Target, phosphoglycolate phosphatase from Acholeplasma (possibly one domain of it): MIRTIIFDLDGTILDTIQDLTNAVNYTLNQFKLPNITSVEAKSFLGYGASYLLNQAKKTSPIHTEDLLKIYIPYMESHNQIESQPYEGIMDLLNELKGKYRLGIVSNKHQEALDMVVDKYFKGYFDVVIGDQVNQPKKPDPYPLLKAIQDLDSSIHETLYIGDTEVDLKTAKNAHVKVVAVTWGFRSLDELKREKPNFIIDEPKQLKDLIKGENACQS

Starting design, a 67-residue minibinder: MSLLDQFMSEDPESILVLMEANIESTSKLIERIRRSEGGATEEEIQEFHRLQAEGLWLAIALKEALR

Folding the sequences together gives this model.
């Protein structure tokens, strides 16, 4: 019986690609490095800010930690300019709220994540876990398992929703069923390689999927 | 095979024994840090986080084993 639904943020419930690309390019420009495109940014997203900037600086010898010192404060002040929930997400969350335990697990820096959740999803999520000092990031199962524990739930009652191979690997590592969404940062072919339990094209399909899973357990 | 995978295959009593060992190891580490006048070393901080992650995995595995 599915009773808990946990979402990734970027590329899953919130369309953040433009704000993220702009923040990366602002950071690169401070070190006189070339811009990246939003297509490149999508391919670098999912593994956290350190990985993102390390990829974005390409062969530059500039230490990624120095880029992070610019990027993190910039994102904290510029994460709400172009970002919007994906079409159908707010309707989905309204249907789920009060019926399911809801969480977010993201490799986004915790402070920026909290700001974004407060802006766009205030009152919807019971647990919000981002990147924290001395904590493993996805695809390590730790943040997902921690969210499940904090929701007072279990792995067999949980469905994880994500848009990248990072999410799909996280769920596999945590022994949690995963739904891949096609509207985010990865192609259908990339998602299929990870063999997720389900793939959906629209948020509304998640409701029917959950009902189907719960009906088979009656 | 990951450590979580191993715990997921254990019976409840074996998991409880492992949880007791994890709690004891955590307590000993905390006492070692407390006796150190310079605070925790980087190695001690990493060991603490390892023990916390293990404790989480044991708690998840126990809940599944009692299902």
């Amino acid at each position: 019986m599915i009773r808990t639904i946990i979402f990734d943020l970027d590329g899953t419930i919130l369309d953040t690609i433009q704000d993220l690309t702009n923040a990366v390019n602002y950071t690169l420009n401070q070190f006189k490095l070339p811009n990246i495109t939003s297509v490149e940014a999508k391919s670098f997203l999912g593994y956290g800010a350190s990985y993102l900037l390390n990829q974005a600086k390409k062969t530059s010898p500039i230490h990624t930690e120095d880029l992070l010192k610019i990027y993190i404060p910039y994102m904290e002040s510029h994460n709400q300019i172009e970002s919007q929930p994906y079409e159908g997400i707010m309707d989905l969350l309204n249907e789920l709220k009060g019926k399911y335990r809801l969480g977010i697990v993201s490799n986004k820096h915790q402070e920026a994540l909290d700001m974004v959740v407060d802006k766009y999803f205030k009152g919807y999520f019971d647990v919000v876990i981002g990147d924290q000092v001395n904590q493993p990031k996805k695809p390590d199962p730790y943040p997902l398992l921690k969210a499940i524990q904090d929701l007072d739930s279990s792995i067999h009652e949980t469905l994880y929703i994500g848009d990248t191979e990072v999410d799909l690997k996280t769920a596999k590592n945590a022994h949690v069923k995963v739904v891949a969404v096609t509207w985010g940062f990865r192609s259908l072919d990339e998602l299929k390689r990870e063999k997720p339990n389900f793939i959906i094209d629209e948020p509304k399909q998640l409701k029917d999927l959950i009902k189907g899973e719960n009906a088979c357990q009656s | 095979m990951s450590l979580l995978d191993q715990f997921m295959s254990e019976d409840p009593e074996s998991i409880l024994v492992l949880m007791e060992a994890n709690i004891e190891s955590t307590s000993k580490l905390i006492e070692r840090i407390r006796r150190s006048e310079g605070g925790a070393t980087e190695e001690e901080i990493q060991e603490f986080h390892r023990l916390q992650a293990e404790g989480l995995w044991l708690a998840i595995a126990l809940k599944e084993a009692l299902r």

The site was a largely helical surface of the target, with nonpolar Tyr142, Leu145, Ile155 and Ala174 bordered by polar residues such as Gln149, His156 and His175. The binder met it with its first and third helices. All structures and effects here were computed by prediction, and none was measured.

## Candidate 1: position 53

The first substitution was alanine 53 to methionine, in the binder's third helix, where the alanine lay against the target's Tyr142. The predicted interface was plausibly less stable. No reliable binding pose emerged, perhaps because the space beside the tyrosine ring could not take a long side chain.

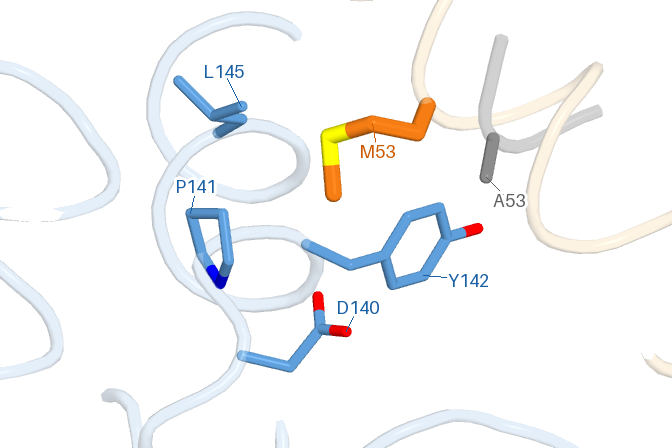
Alanine 53 to methionine near target Tyr142 and Leu145, with the old side chain gray, the new one orange and target residues blue. Here and below, any dashes link polar atoms that lie close in one sampled model; the discussion ignores those that don't recur across predictions.

## Candidate 2: positions 59 and 64

Alanine 59 to lysine was paired with glutamate 64 to tryptophan. The alanine grazed the target's Gln149, while the glutamate rested on Ile155 and His156 and hydrogen-bonded to the latter. In summary, the pair was a predicted setback. The binder could not be placed with confidence. Both substitutions added bulk, and neither could be blamed separately.

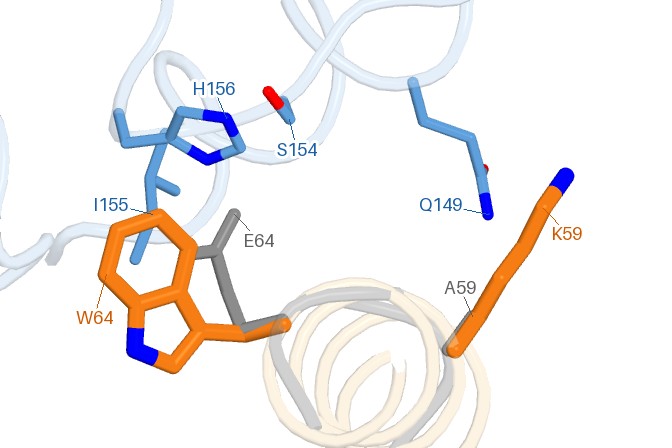
Alanine 59 to lysine and glutamate 64 to tryptophan, overlaid on the earlier pose near target Gln149, Ile155 and His156.

## Candidate 3: position 57

Next came tryptophan 57 to tyrosine, in the third helix. The tryptophan only brushed the target's Asp140 and Leu145. Per the model, this probably boosted affinity greatly, and the candidate became the running best. The tyrosine hydrogen-bonded to Asp140 and packed against Tyr142 and Leu145, although binder Met8 lost touch with target His175. The smaller ring likely fitted better while bringing a hydroxyl to the carboxylate.

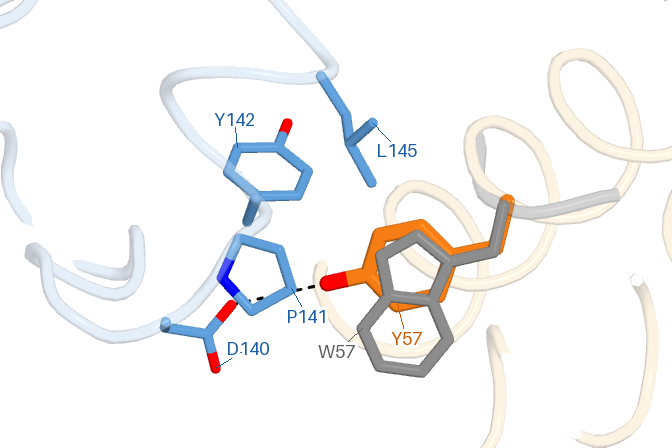
Tryptophan 57 to tyrosine near target Asp140, Tyr142 and Leu145.

## Candidate 4: positions 4 and 67

This candidate combined leucine 4 to glutamine with arginine 67 to lysine. The first-helix leucine sat on the target's Leu145 and Ala174, and the terminal arginine stacked against and hydrogen-bonded to His156. The pair was predicted to make binding far worse. No dependable pose remained. A polar amide on a nonpolar patch, the loss of arginine's flat guanidinium group, or both could have been responsible.

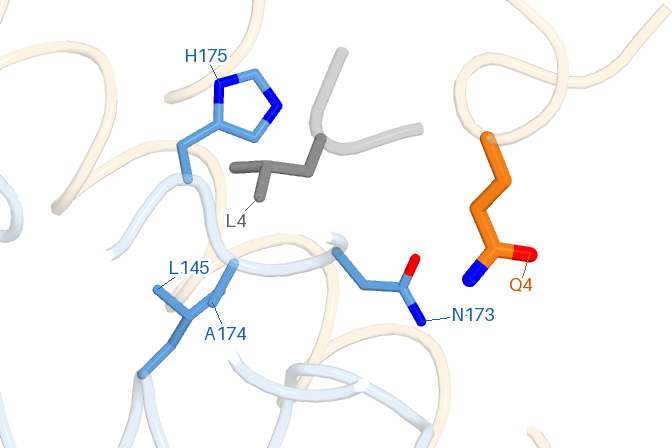
Leucine 4 to glutamine, overlaid on the earlier pose near target Leu145, Ala174 and His175.

## Candidate 5: position 60

Isoleucine 60 to aspartate replaced a third-helix residue nestled against the target's Leu145 and Ile155. The modelled interface was plausibly much less stable. The binder's placement became uncertain, probably because burying a carboxylate among hydrocarbon side chains strips away its water without supplying a partner.

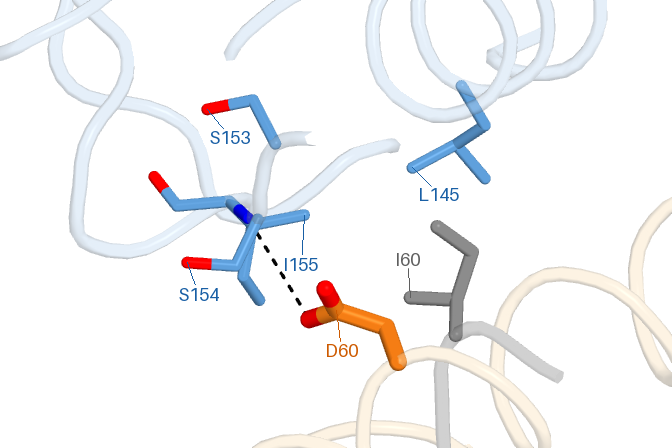
Isoleucine 60 to aspartate near target Leu145 and Ile155.

## Candidate 6: position 56

Leucine 56 to phenylalanine altered a central residue that touched the target's Tyr142, Leu145, Lys146 and Gln149. This amounted to a large predicted setback. The ring kept the same neighbours. Binder Met8 regained target His175, while binder Ile60 and Lys63 lost target Ile155 and Ser154, respectively. The rigid ring may have fitted poorly, but the contacts hardly explained so large a drop.

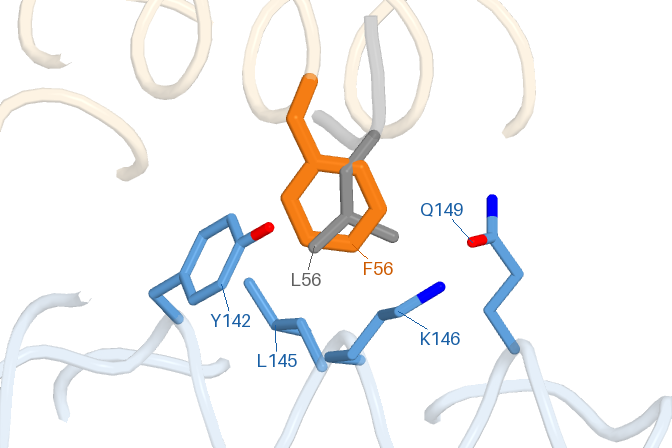
Leucine 56 to phenylalanine near target Tyr142, Leu145, Lys146 and Gln149.

## Candidate 7: position 64

Glutamate 64 to asparagine changed the residue that leaned on the target's Ile155 and His156 and hydrogen-bonded to that histidine. Per the model, affinity probably stayed about the same, and the substitution was not kept. The asparagine preserved the hydrogen bond but shed the packing, suggesting that neither charge nor length was essential here.

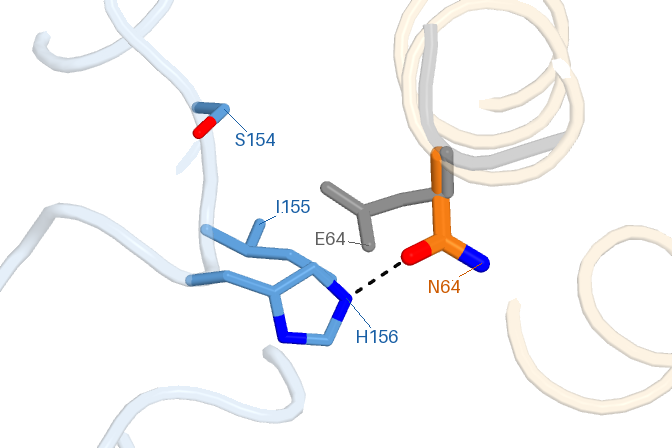
Glutamate 64 to asparagine near target Ile155 and His156.

## Candidate 8: positions 5 and 56

Aspartate 5 to asparagine came with leucine 56 to glutamate. The aspartate hydrogen-bonded to the target's His175, and the leucine lay among Tyr142, Leu145, Lys146 and Gln149. The resulting design was expected to bind far worse. It had no trustworthy pose. Charge at the nonpolar centre was a plausible cause, though the two effects were not separated.

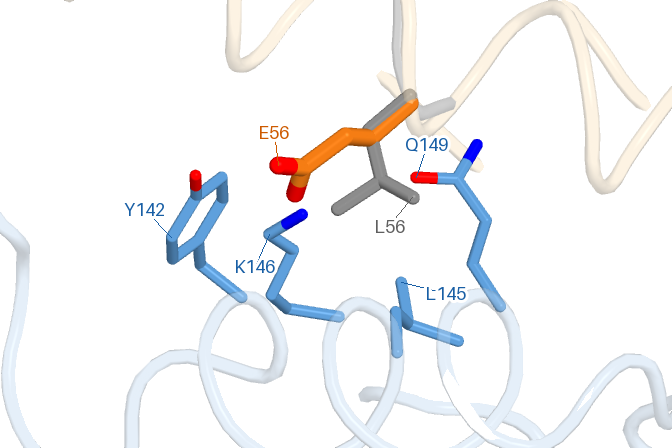
Leucine 56 to glutamate, overlaid on the earlier pose near target Tyr142, Leu145, Lys146 and Gln149.

## Candidate 9: position 4

Leucine 4 to arginine revisited the contact with the target's Leu145 and Ala174. The computed interface was plausibly far less stable. The arginine merely skimmed Pro141 and His175, and the binder shifted. Its Tyr57 left target Asp140 and Tyr142 for Ile155, while its His49 and Gln52 met target Pro136 and Tyr142, respectively. The leucine had apparently helped hold the whole helical bundle in position.

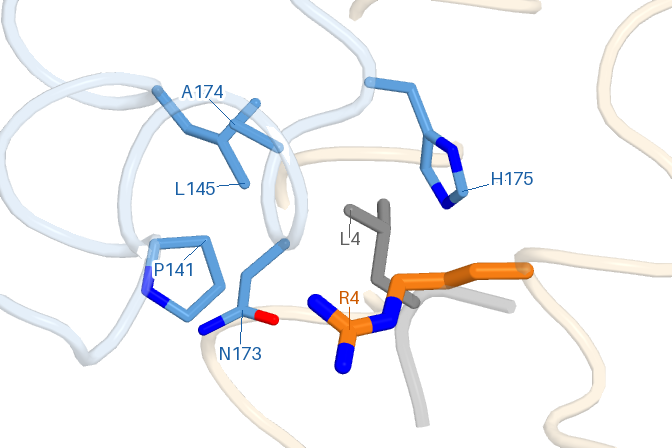
Leucine 4 to arginine near target Pro141, Leu145, Ala174 and His175.

## Candidate 10: position 67

Arginine 67 to asparagine shortened the terminal residue, which packed against and hydrogen-bonded to the target's His156. The prediction was a setback. The asparagine made no lasting contact, and binder Ile60 lost target Ile155. Arginine's reach probably helped secure this end of the interface.

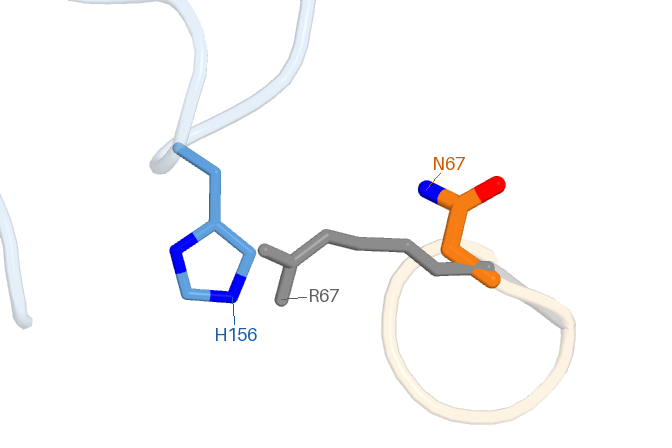
Arginine 67 to asparagine near target His156.

## Candidate 11: position 4

Leucine 4 to phenylalanine placed a ring where the leucine met the target's Leu145 and Ala174. Per the model, this probably raised affinity, and the candidate became the running best. The ring kept those contacts and added His175, which binder Met8 also regained. Binder Ile60 and Lys63 lost target Ile155 and Ser154, respectively, but broader nonpolar coverage at position 4 seemingly outweighed that.

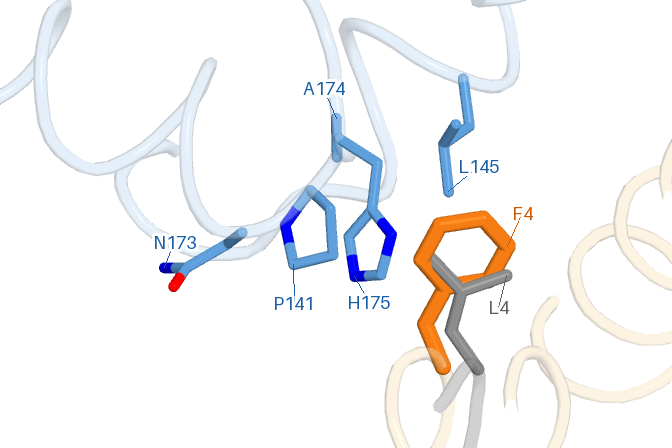
Leucine 4 to phenylalanine near target Leu145, Ala174 and His175.

## Candidate 12: position 4

Phenylalanine 4 to threonine replaced the ring spanning the target's Leu145, Ala174 and His175. Binding was predicted to be much worse. The threonine touched and hydrogen-bonded to His175 alone, and the binder slid much as it had with arginine here, again pulling its Tyr57 off target Asp140 and Tyr142. A hydrogen bond apparently could not replace nonpolar bulk.

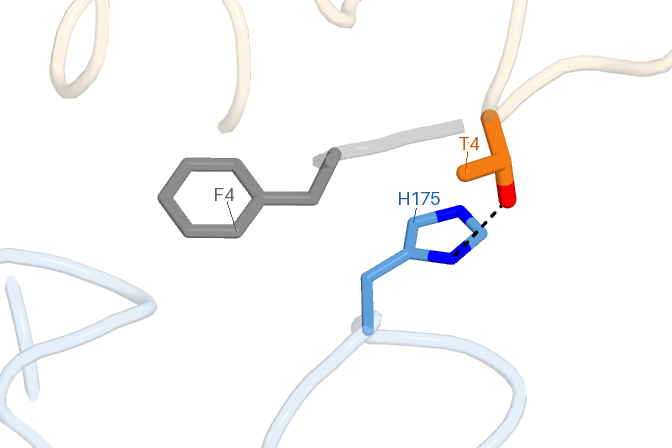
Phenylalanine 4 to threonine near target His175, with the old binder overlaid on the new pose.

## Candidate 13: position 57

Tyrosine 57 to arginine changed the residue that hydrogen-bonded to the target's Asp140 and lay against Tyr142 and Leu145. The predicted interface was plausibly much less stable. The arginine formed a salt bridge with Asp140 but gave up the packing, so charge pairing seemed a poor exchange for the ring.

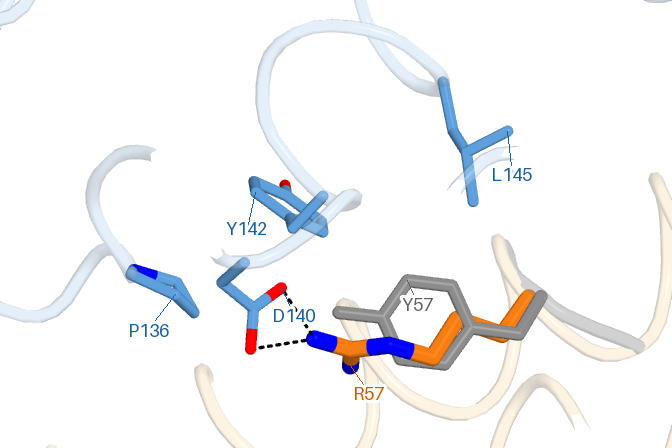
Tyrosine 57 to arginine near target Asp140, Tyr142 and Leu145.

## Candidate 14: positions 23 and 64

Isoleucine 23 to arginine accompanied glutamate 64 to aspartate. The isoleucine, in the second helix, had no persistent target contact, while the glutamate now touched the target's Ile155 and hydrogen-bonded to His156. Together they were a predicted improvement, and both entered the running best. The aspartate kept the hydrogen bond and packed on His156 instead, and binder Lys63 recovered target Ser154. Arg23 stayed off the interface. A closer fit at His156 may have helped, but neither substitution was tested alone.

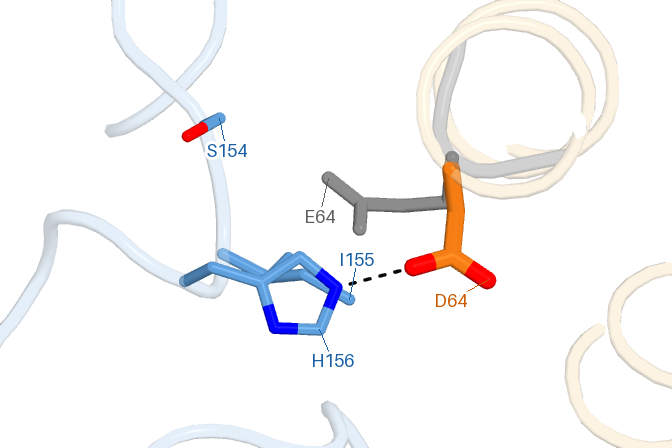
Glutamate 64 to aspartate near target Ser154, Ile155 and His156.

## Candidate 15: position 60

Isoleucine 60 to glutamine altered a side chain that by then rested only on the target's Leu145. Per the model, affinity probably fell sharply. No convincing pose was found. Since a neutral amide fared badly just as aspartate had, the position likely needed nonpolar character, beyond simply lacking charge.

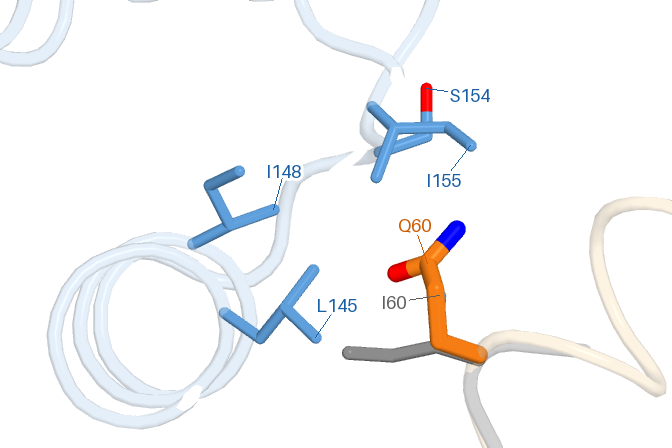
Isoleucine 60 to glutamine, overlaid on the earlier pose near target Leu145, Ile148 and Ile155.

## Candidate 16: position 59

Alanine 59 to arginine lengthened a third-helix residue that scarcely reached the target's Gln149. The design was expected to bind far worse. The arginine gained a hydrogen bond to Gln149 and no contacts were lost, so the contacts left the decline unexplained.

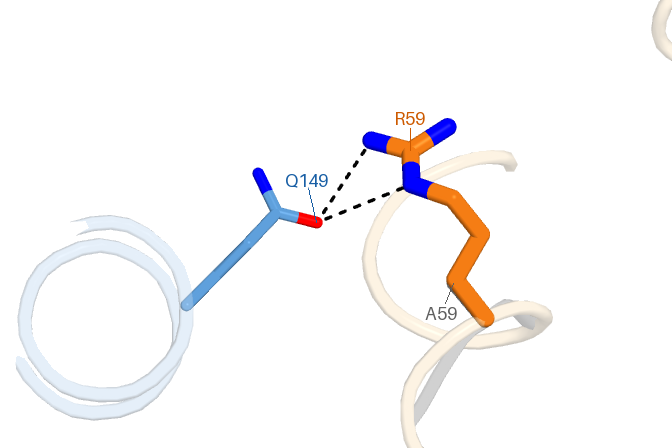
Alanine 59 to arginine near target Gln149.

## Candidate 17: position 24

Glutamate 24 to arginine reversed a charge in the second helix, at a residue with no regular target contact. The modelled interface was plausibly as stable as before, and the running best stood. The arginine also stayed clear of the target, which probably explained the indifference.

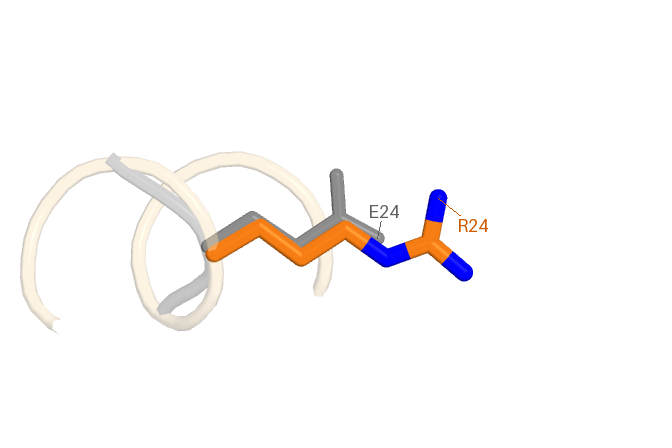
Glutamate 24 to arginine, with no target residue close enough to draw.

## Candidate 18: position 57

Tyrosine 57 to phenylalanine removed the hydroxyl from the residue that bonded to the target's Asp140 and packed against Tyr142 and Leu145. In summary, it was a major predicted setback. The pose shifted, leaving the ring against Leu145, Ile155 and His175. Binder Phe4 lost target Leu145 and Ala174, and binder Asp5 lost its bond to His175. The hydroxyl had likely fixed the binder's alignment.

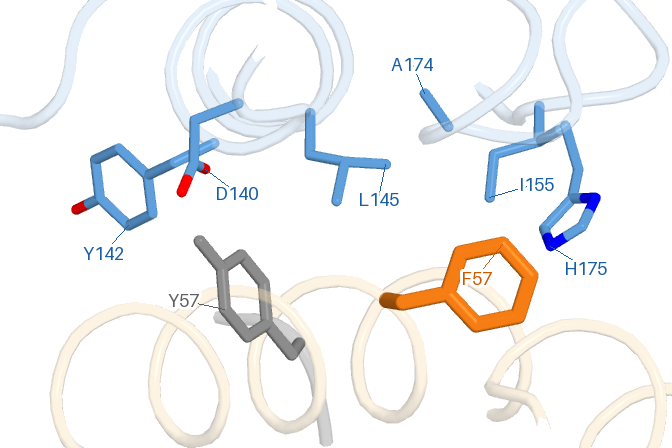
Tyrosine 57 to phenylalanine near target Asp140, Tyr142, Leu145, Ile155 and His175.

## The resulting design

The best design overall was candidate 14: MSLFDQFMSEDPESILVLMEANRESTSKLIERIRRSEGGATEEEIQEFHRLQAEGLYLAIALKDALR

It carried leucine 4 to phenylalanine, isoleucine 23 to arginine, tryptophan 57 to tyrosine and glutamate 64 to aspartate. It was predicted to bind far better than the start, with a confidently modelled interface.

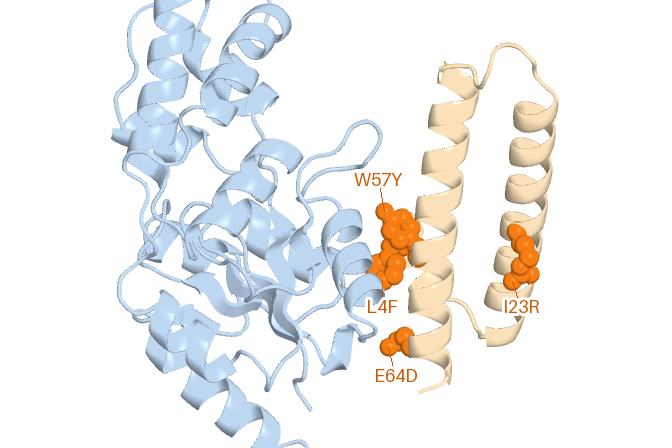
The final complex, with the target pale blue, the binder pale orange and side chains differing from the start as orange spheres.

The predictions favored a nonpolar core around the target's Leu145, supplied by binder Phe4, Leu56, Tyr57 and Ile60. Position 4 suited a large hydrophobic side chain, whereas position 56 preferred leucine to phenylalanine. Position 57 did best with tyrosine, apparently needing both a ring against target Tyr142 and a hydroxyl for Asp140.

At the rim, they favored a short hydrogen-bonding residue at binder position 64 and a long arginine at 67, both facing target His156, although the evidence for Asp64 was shared with Arg23. Binder Asp5 and Met8 at target His175, His49 at Asn134, and Lys63 at Ser153 and Ser154 also contributed contacts but were never varied alone.

The predictions argued against long side chains in place of binder Ala53 or Ala59, against polar or charged replacements in the core, and against trading nonpolar packing there for a new hydrogen bond or salt bridge.